Designing a minibinder against a glutathione S-transferase domain protein

An isoleucine on a surface loop, with a proline two residues along, marks the binding site on this glutathione S-transferase domain protein from the Terrabacteria group. The starting design, an 86-residue minibinder, meets the site with its first helix and first strand. All structures here are models, and the effects on binding are computed estimates that no experiment has tested.

Target sequence: MTEPLDRHAAGGLTFHLTPAEVWHRQANTDAYTPEAYPTDGFIHCTDGEANLLDVANRYYRADPRDYLVLDIDLSKVIAPVRYEDDNRIYPHIYGPLNPDAVVGIHRVKRDGNGAFVGVAGNG

Starting binder sequence: GGEEEESEEEKALRWRIYQKYWPFLTRALREIPEESGGRLRVAEIRPLSDTKVEVEFENLDDDDEDSRLWVEIDFKKKKMTEIEAR

Computed backbone of the complex, before any changes:
Amino acid sequence: MTEPLDRHAAGGLTFHLTPAEVWHRQANTDAYTPEAYPTDGFIHCTDGEANLLDVANRYYRADPRDYLVLDIDLSKVIAPVRYEDDNRIYPHIYGPLNPDAVVGIHRVKRDGNGAFVGVAGNG
Amino acid sequence: GGEEEESEEEKALRWRIYQKYWPFLTRALREIPEESGGRLRVAEIRPLSDTKVEVEFENLDDDDEDSRLWVEIDFKKKKMTEIEAR
Repeated sequence: MTEPLDRHAAGGLTFHLTPAEVWHRQANTDAYTPEAYPTDGFIHCTDGEANLLDVANRYYRADPRDYLVLDIDLSKVIAPVRYEDDNRIYPHIYGPLNPDAVVGIHRVKRDGNGAFVGVAGNG
Repeated sequence: GGEEEESEEEKALRWRIYQKYWPFLTRALREIPEESGGRLRVAEIRPLSDTKVEVEFENLDDDDEDSRLWVEIDFKKKKMTEIEAR
């Protein structure tokens, strides 16, 4: 059995998808939780933009709301963070996200069929 | 949580604690690493009851168990107590 890496040794940038309204109503508080947090028990994050778009289209395509990508600096996250997958693509945050760990915010673009097609850079 | 998924009951307990006590908890979680010079990071938050958690801090430079810190936080009493490792 491979010894897992220290669950909190992960640094760097990860990404989280959220409806814009869910983020905006919580951004000026001490805590952000996505709508699924009470059911999931953690916040889903994804390393890599291509992986993120796959997640968006697999899970959120039917939701017509405007989505944001939150760029999260894992070294600033207060709650425990663990990579539970062998490929280390999907860090889980086991608690509310402190908003000051968010270091970038981008809109996610959709096409005429509702598919997520990219992350808006300069707006 | 250890090596297993949390039960639905454990998830609900942690959610209730976070909804009610996150402002106090987050202050405590920032202060302890700051007092250590930034070398400690939260490794685990374990609910003990509706009003208490155990927080395990790990040392960023050393994964030795002797370098870990366990703190009980009692939200009702607003008190933090270092727990001796055994």

Each trial makes one or more replacements in the binder and is compared with the working design, meaning the best one up to that point.

1. What happens when P33R in the binder's first helix joins R41W and V42L in its first strand? The combination is predicted to weaken binding greatly. Beforehand, the binder's Arg41 lies against the target's His8 and hydrogen-bonds to its backbone, Val42 rests on the target's Pro80, and Pro33 has no lasting contact. The variant cannot be placed reliably on the target, so no single replacement can be blamed. The starting design remains the working design.

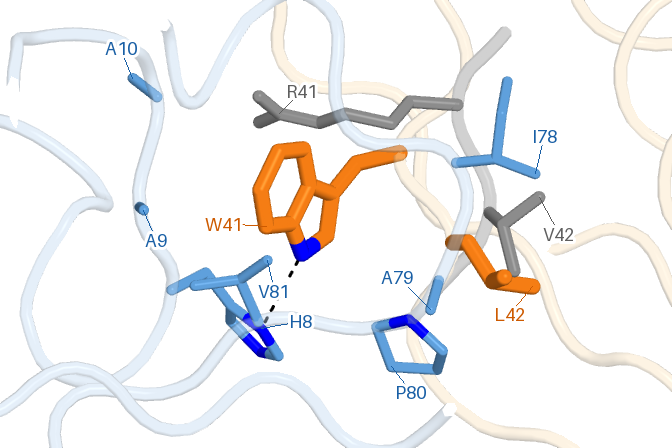
R41W and V42L near the target's His8, Ala9 and Pro80, with old side chains in gray, new ones in orange and target residues in blue. Here and below, any dashes link polar atoms that lie close in one sampled model; the text follows the consensus of the predictions, so the two can differ.

2. How does P33R fare alongside E3L and E4P, in the binder's opening loop? This set is predicted to strengthen binding. None of the three original residues holds a steady contact. Now, in a shifted pose, Leu3 meets the target's Tyr94 and Pro4 meets its Arg82, while Arg33 lies along the target's Ile78 and hydrogen-bonds to the backbone of Ser75 and Val77. Arginine's long reach and multiple donors suit exposed backbone carbonyls, though the credit cannot be divided. All three replacements enter the working design.

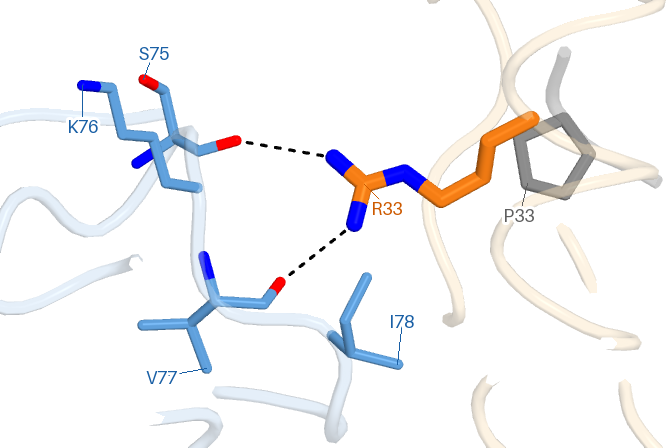
P33R beside the target's Ser75, Lys76, Val77 and Ile78.

3. What do K11R, P23H and L29E, all in the first helix, do together? They are predicted to diminish binding. Arg11 loses the hydrogen bond that lysine makes to the backbone of the target's Thr39. His23 gains one to the target's Asp30, and Glu29 keeps leucine's contact with Ile78, but sets a charge beside that nonpolar side chain. The pose shifts and some contacts form elsewhere, while the binder's Val42 leaves Pro80 and its Arg33 loses the bond to Ser75. The losses apparently outweigh the gains, and the set is dropped.

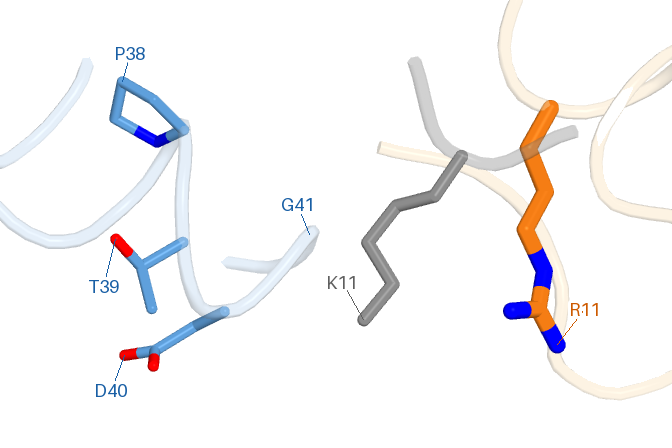
K11R near the target's Pro38, Thr39, Asp40 and Gly41.

4. What is the effect of V42L alone? It is predicted to weaken binding sharply. The binder's Val42 sits on the target's Pro80, and leucine touches both Pro80 and Ala79, so the contacts themselves do not explain the loss. Valine is compact and well suited to a strand, and the longer leucine may crowd the target's loop. Valine stays.

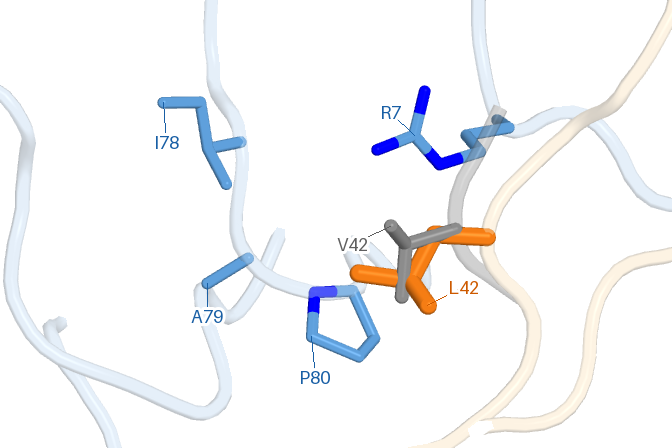
V42L beside the target's Ile78, Ala79 and Pro80.

5. How does the design respond to Y18T in the first helix? A large drop in binding strength is predicted. The binder's Tyr18 lies against the target's Tyr37, Gly95 and Pro96 and hydrogen-bonds to the backbone of Tyr94. Threonine only grazes Tyr37 and Pro96, and the binder also loses its Lys11 bond to Thr39 and its Trp15 contact with Thr33. In this setting, the short side chain seems to leave a gap that a new contact from the binder's Arg14 to Tyr94 cannot offset. Tyrosine is retained.

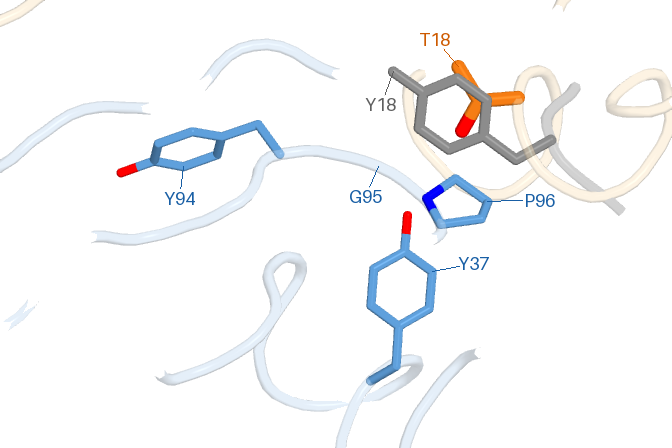
Y18T among the target's Tyr37, Tyr94, Gly95 and Pro96.

6. What follows from W15I, one helical turn earlier? Predicted binding is essentially unchanged. Isoleucine keeps tryptophan's contacts with the target's Tyr37 and Pro38 but no longer reaches Thr33. Elsewhere the binder's Arg14 bonds to the backbone of Gly41 and its Trp22 meets Ile78, while its Tyr18 loses the bond to Tyr94. A medium-sized nonpolar side chain appears sufficient here, but the working design stays as it is.

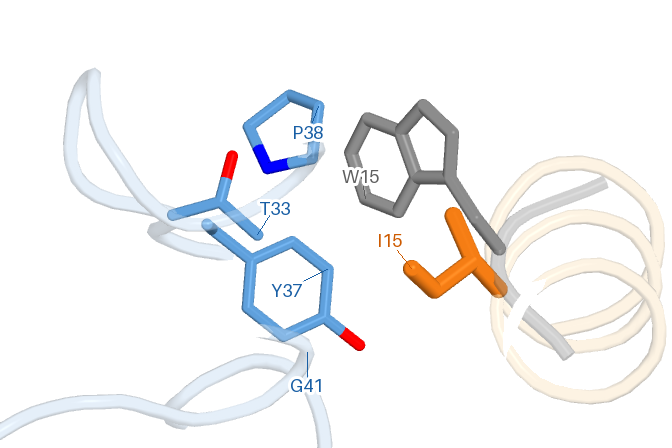
W15I near the target's Thr33, Tyr37, Pro38 and Gly41.

7. What comes of L29V, farther along the same helix? It is predicted to leave binding about the same. Valine, like leucine, rests on the target's Ile78, preserving a nonpolar pairing. The binder's Leu3 and Trp22 gain contacts as its Lys11 and Arg30 give some up, apparently an even trade. Leucine remains.

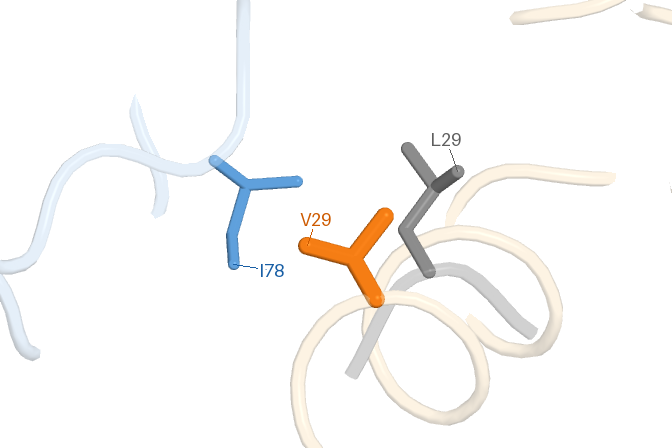
L29V beside the target's Ile78.

8. What if V42L is combined with I17L in the first helix and V55L in the second strand? The trio is predicted to diminish binding greatly. Binder positions 17 and 55 have no regular contact with the target before or after. Leu42 again extends from the target's Pro80 to Ala79, and the binder's Arg33 loses its bond to Ser75. V42L could account for the result, given trial 4, and none of the three is kept.

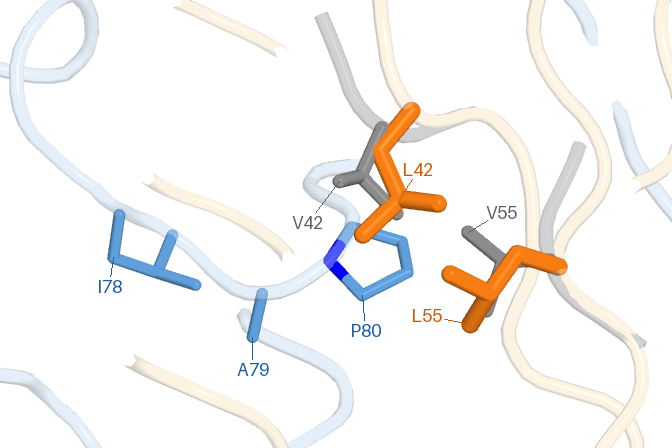
V42L and V55L, shown with the target's Ile78, Ala79 and Pro80.

9. What does W22K do in the middle of the first helix? It is predicted to weaken binding severely. The binder's Trp22 spreads over the target's Asp30, Ala31 and Pro96 and hydrogen-bonds to the backbone of Asp30. With lysine, no dependable bound arrangement emerges. A flexible, charged chain probably cannot replace the broad ring, even with an aspartate nearby, and the replacement is discarded.

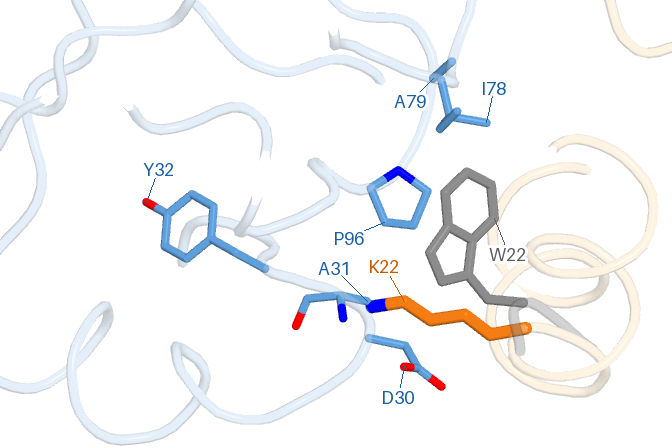
W22K, overlaid on the working design's pose, near the target's Asp30, Ala31 and Pro96.

10. And what about W22Y at the same position? This too is predicted to diminish binding by a wide margin. Tyrosine still touches the target's Asp30, Ala31 and Pro96, but the backbone hydrogen bond disappears. Taken with the lysine result, this suggests that the site needs tryptophan's particular shape, with two fused rings and a well-placed NH donor. The binder keeps Trp22.

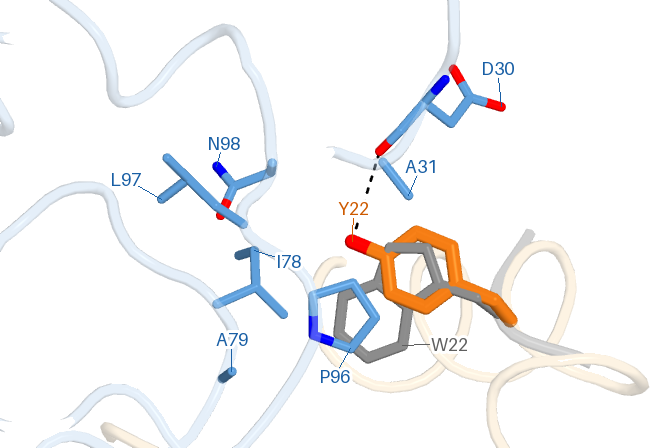
W22Y near the target's Asp30, Ala31, Pro96 and Asn98.

11. How does T26A, one turn farther on, affect the design? It is predicted to boost binding. The binder's Thr26 has no stable contact, and alanine only brushes the target's Ile78, but the binder's Trp22 now lies against Ile78 too. That contact also appears in trials 6 and 7 without a net benefit, so it is an incomplete explanation. Alanine may also help by stabilizing the helix and leaving more room for the target's loop. T26A joins the working design.

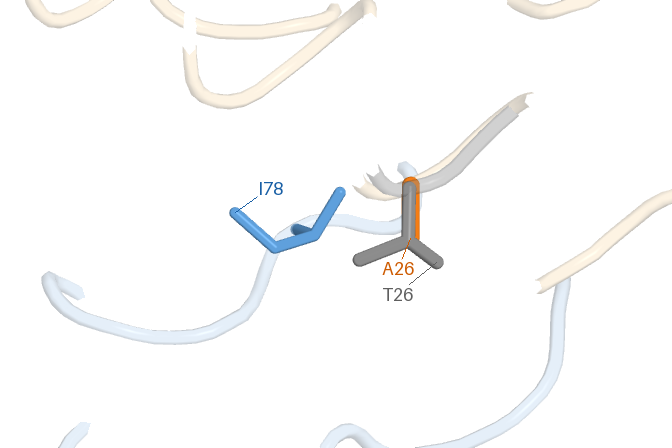
T26A beside the target's Ile78.

12. What results from Y18T with R41W and the loop replacement L60I? Little net change in binding is predicted. Thr18 keeps only the contact with the target's Pro96, giving up Gly95 and the bond to Tyr94. Meanwhile Trp41 covers the target's Leu5, His8, Ala9 and Ser75, where arginine now merely skims His8. Ile60 reaches Leu5 and Ala9 from a previously idle position. This new, largely nonpolar patch plausibly offsets the loss of tyrosine, but the set is not adopted.

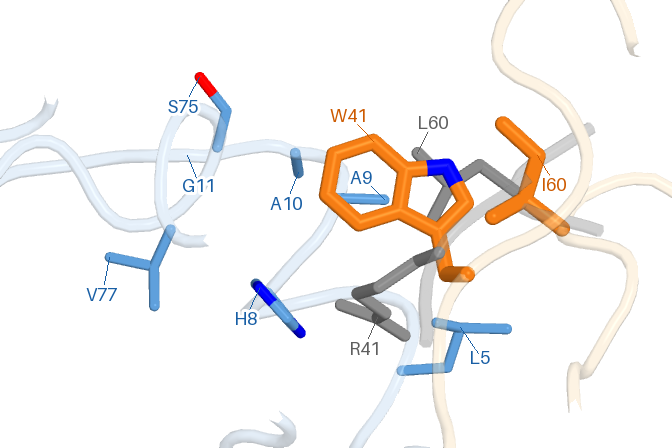
R41W and L60I near the target's Leu5, His8, Ala9 and Ser75.

13. Where do K11A, R41F and V42H take the design? Together they are predicted to weaken binding substantially. Ala11 loses lysine's bond to the backbone of the target's Thr39 and its contact with Gly41. Phe41 trades a glancing touch on His8 for one on Leu74. His42 leaves Pro80 to lie against Ile78 and bond to its backbone, and the pose shifts. A larger residue at binder position 42 is again suspect, though the other replacements may contribute. All are set aside.

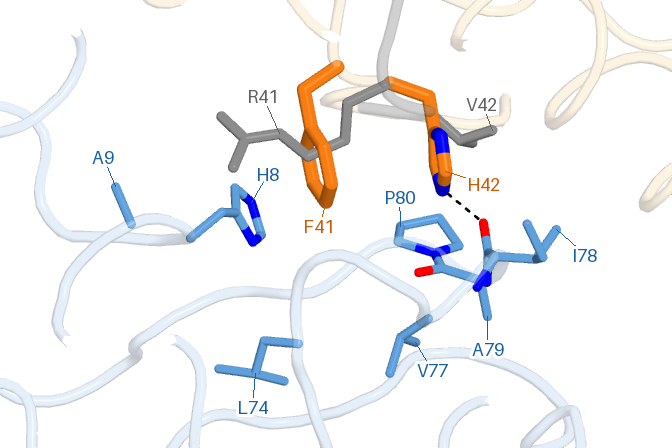
V42H and R41F near the target's His8, Leu74, Ile78 and Pro80.

14. What happens with R30L in the helix plus V42F and I45V in the first strand? The prediction is for much weaker binding. Leu30 keeps arginine's contact with the target's Ile78 but cannot form its salt bridge to Asp100. Phe42 extends over Ala79 as well as Pro80, much as leucine does, and the shorter Val45 loses touch with Pro80. Any of these could be costly, and the working design is unchanged.

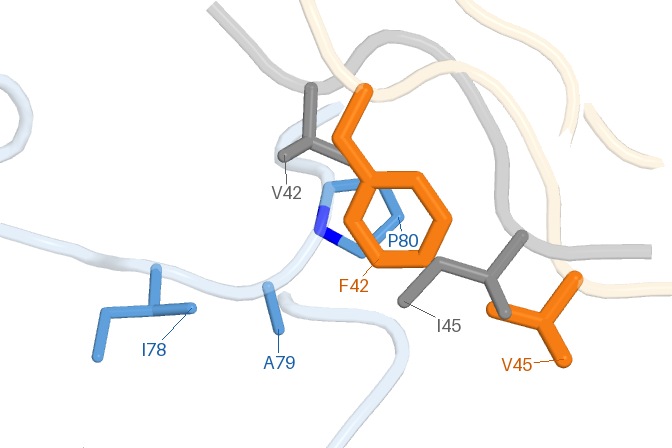
V42F and I45V beside the target's Ile78, Ala79 and Pro80.

15. How do W15I, Y18T and R41W behave together? They are predicted to strengthen binding. Trp41 again covers the target's Leu5, His8, Ala9 and Ser75. Ile15 exchanges Thr33 for Gly41 while keeping Tyr37 and Pro38, and Thr18 gives up the bond to Tyr94, making only faint contact with Tyr37 and Pro96. In the shifted pose, the binder's Arg14 bonds to the backbone of Gly41, its Gln19 meets Tyr37 and its Leu60 meets Leu5. Two smaller helix residues may let the binder settle differently while tryptophan grips the strand's side of the site. All three are carried forward.

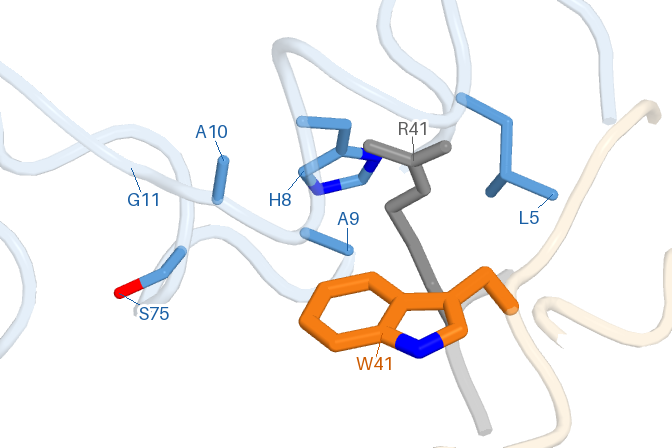
R41W against the target's Leu5, His8, Ala9 and Ser75.

16. What is the effect of T18V and L29A in the helix with E56I in the second strand? Binding is predicted to hold roughly steady. Val18 makes firmer contact with the target's Pro96 than threonine does, whereas Ala29 nearly loses leucine's contact with Ile78. Binder position 56 stays out of the interface. The binder's Trp22 gains Ala79 and its Gln19 loses Tyr37, so small changes seem to cancel. The set is not taken up.

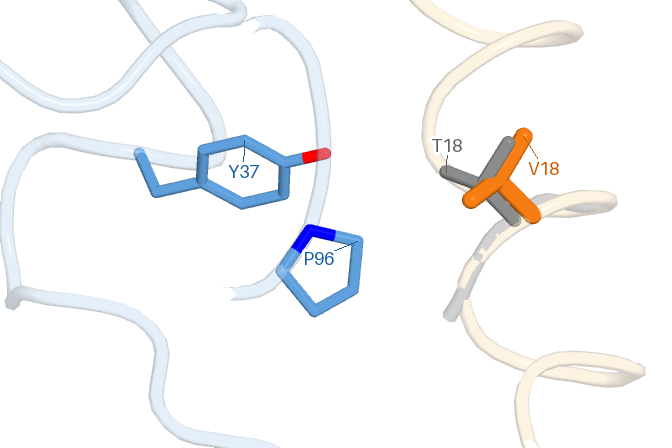
T18V near the target's Tyr37 and Pro96.

17. What do G2Y in the opening loop, P23L in the helix and W41M in the strand bring? They are predicted to diminish binding. Tyr2 only brushes the target's Glu84 and Tyr94, and Leu23 meets Asp30 just as proline does. Met41 keeps only His8 of tryptophan's partners, and the binder's Leu60 loses Ala9. The shrunken patch is a likely cause, despite new hydrogen bonds from the binder's Lys11 and Thr18, although W41M is not tested alone. The working design stands.

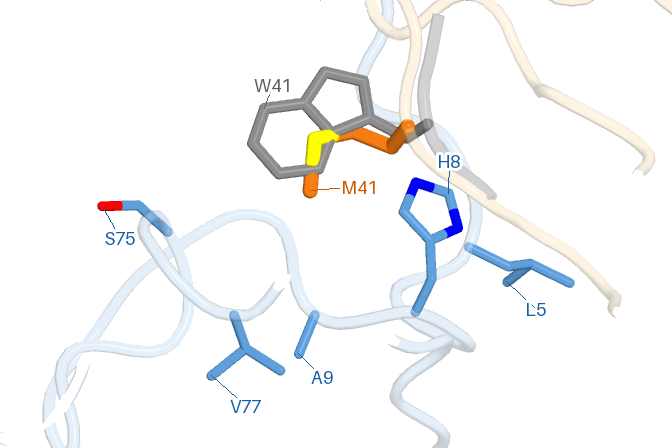
W41M near the target's Leu5, His8, Ala9 and Ser75.

18. What comes of R14K in the helix, I45V in the strand and D63Y in a loop? The group is predicted to weaken binding markedly. Lys14 loses arginine's hydrogen bond to the backbone of the target's Gly41. Val45 still touches Pro80, and Tyr63 gains a contact with the target's Pro4. The binder's Leu3 leaves Arg82, and its Lys11 trades contact with Gly41 for a bond to the backbone of Asp40. Lysine's shorter reach may matter, but the contacts do not fully explain so large a drop. These replacements are left out.

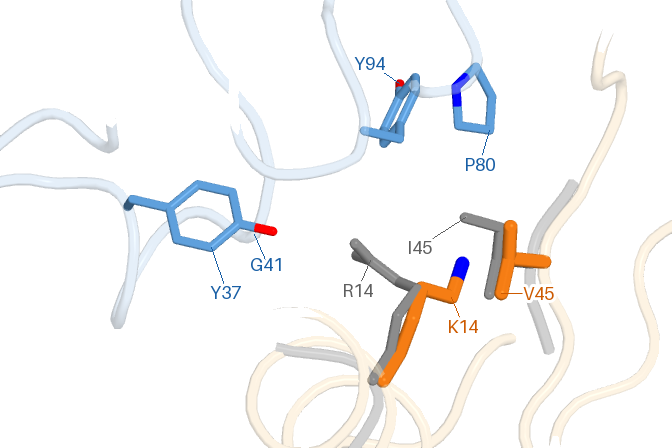
I45V and R14K, shown with the target's Tyr37, Gly41, Pro80 and Tyr94.

The best design overall is the one from trial 15, carrying E3L, E4P, W15I, Y18T, T26A, P33R and R41W. It is predicted to bind far more strongly than the starting design, and its interface is modeled with confidence.

Final binder sequence: GGLPEESEEEKALRIRITQKYWPFLARALREIREESGGRLWVAEIRPLSDTKVEVEFENLDDDDEDSRLWVEIDFKKKKMTEIEAR

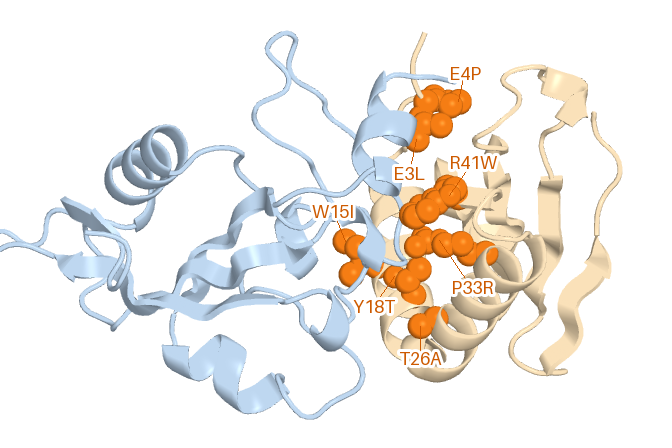
The final complex, with the target in pale blue, the binder in pale orange and the side chains that differ from the start as orange spheres.

What does this target want from a binder? The predictions favor tryptophan at binder position 22, lying across the target's Asp30, Ala31, Ile78 and Pro96 and bonding to the backbone of Asp30. They also favor compact valine at binder position 42, against Pro80, with Ile45 beside it. The best design adds a broad nonpolar patch, Trp41 supported by Leu60, over the target's Leu5, His8 and Ala9. Around the target's Ile78, the models prefer alanine to threonine at binder position 26 and accept either leucine or valine at 29. Binder position 15 manages with a medium-sized nonpolar residue against Tyr37 and Pro38.

Long, positively charged side chains supply much of the polar contact in the favored model. The binder's Lys11, Arg14 and Arg33 reach the target's backbone at Thr39, Gly41, and Ser75 and Val77, respectively, while its Arg30 pairs with Asp100. Their individual contributions are not isolated.

The predictions argue against lysine or tyrosine at binder position 22, larger side chains at 42, and shrinking Tyr18 to threonine without compensating changes such as those that include Trp41.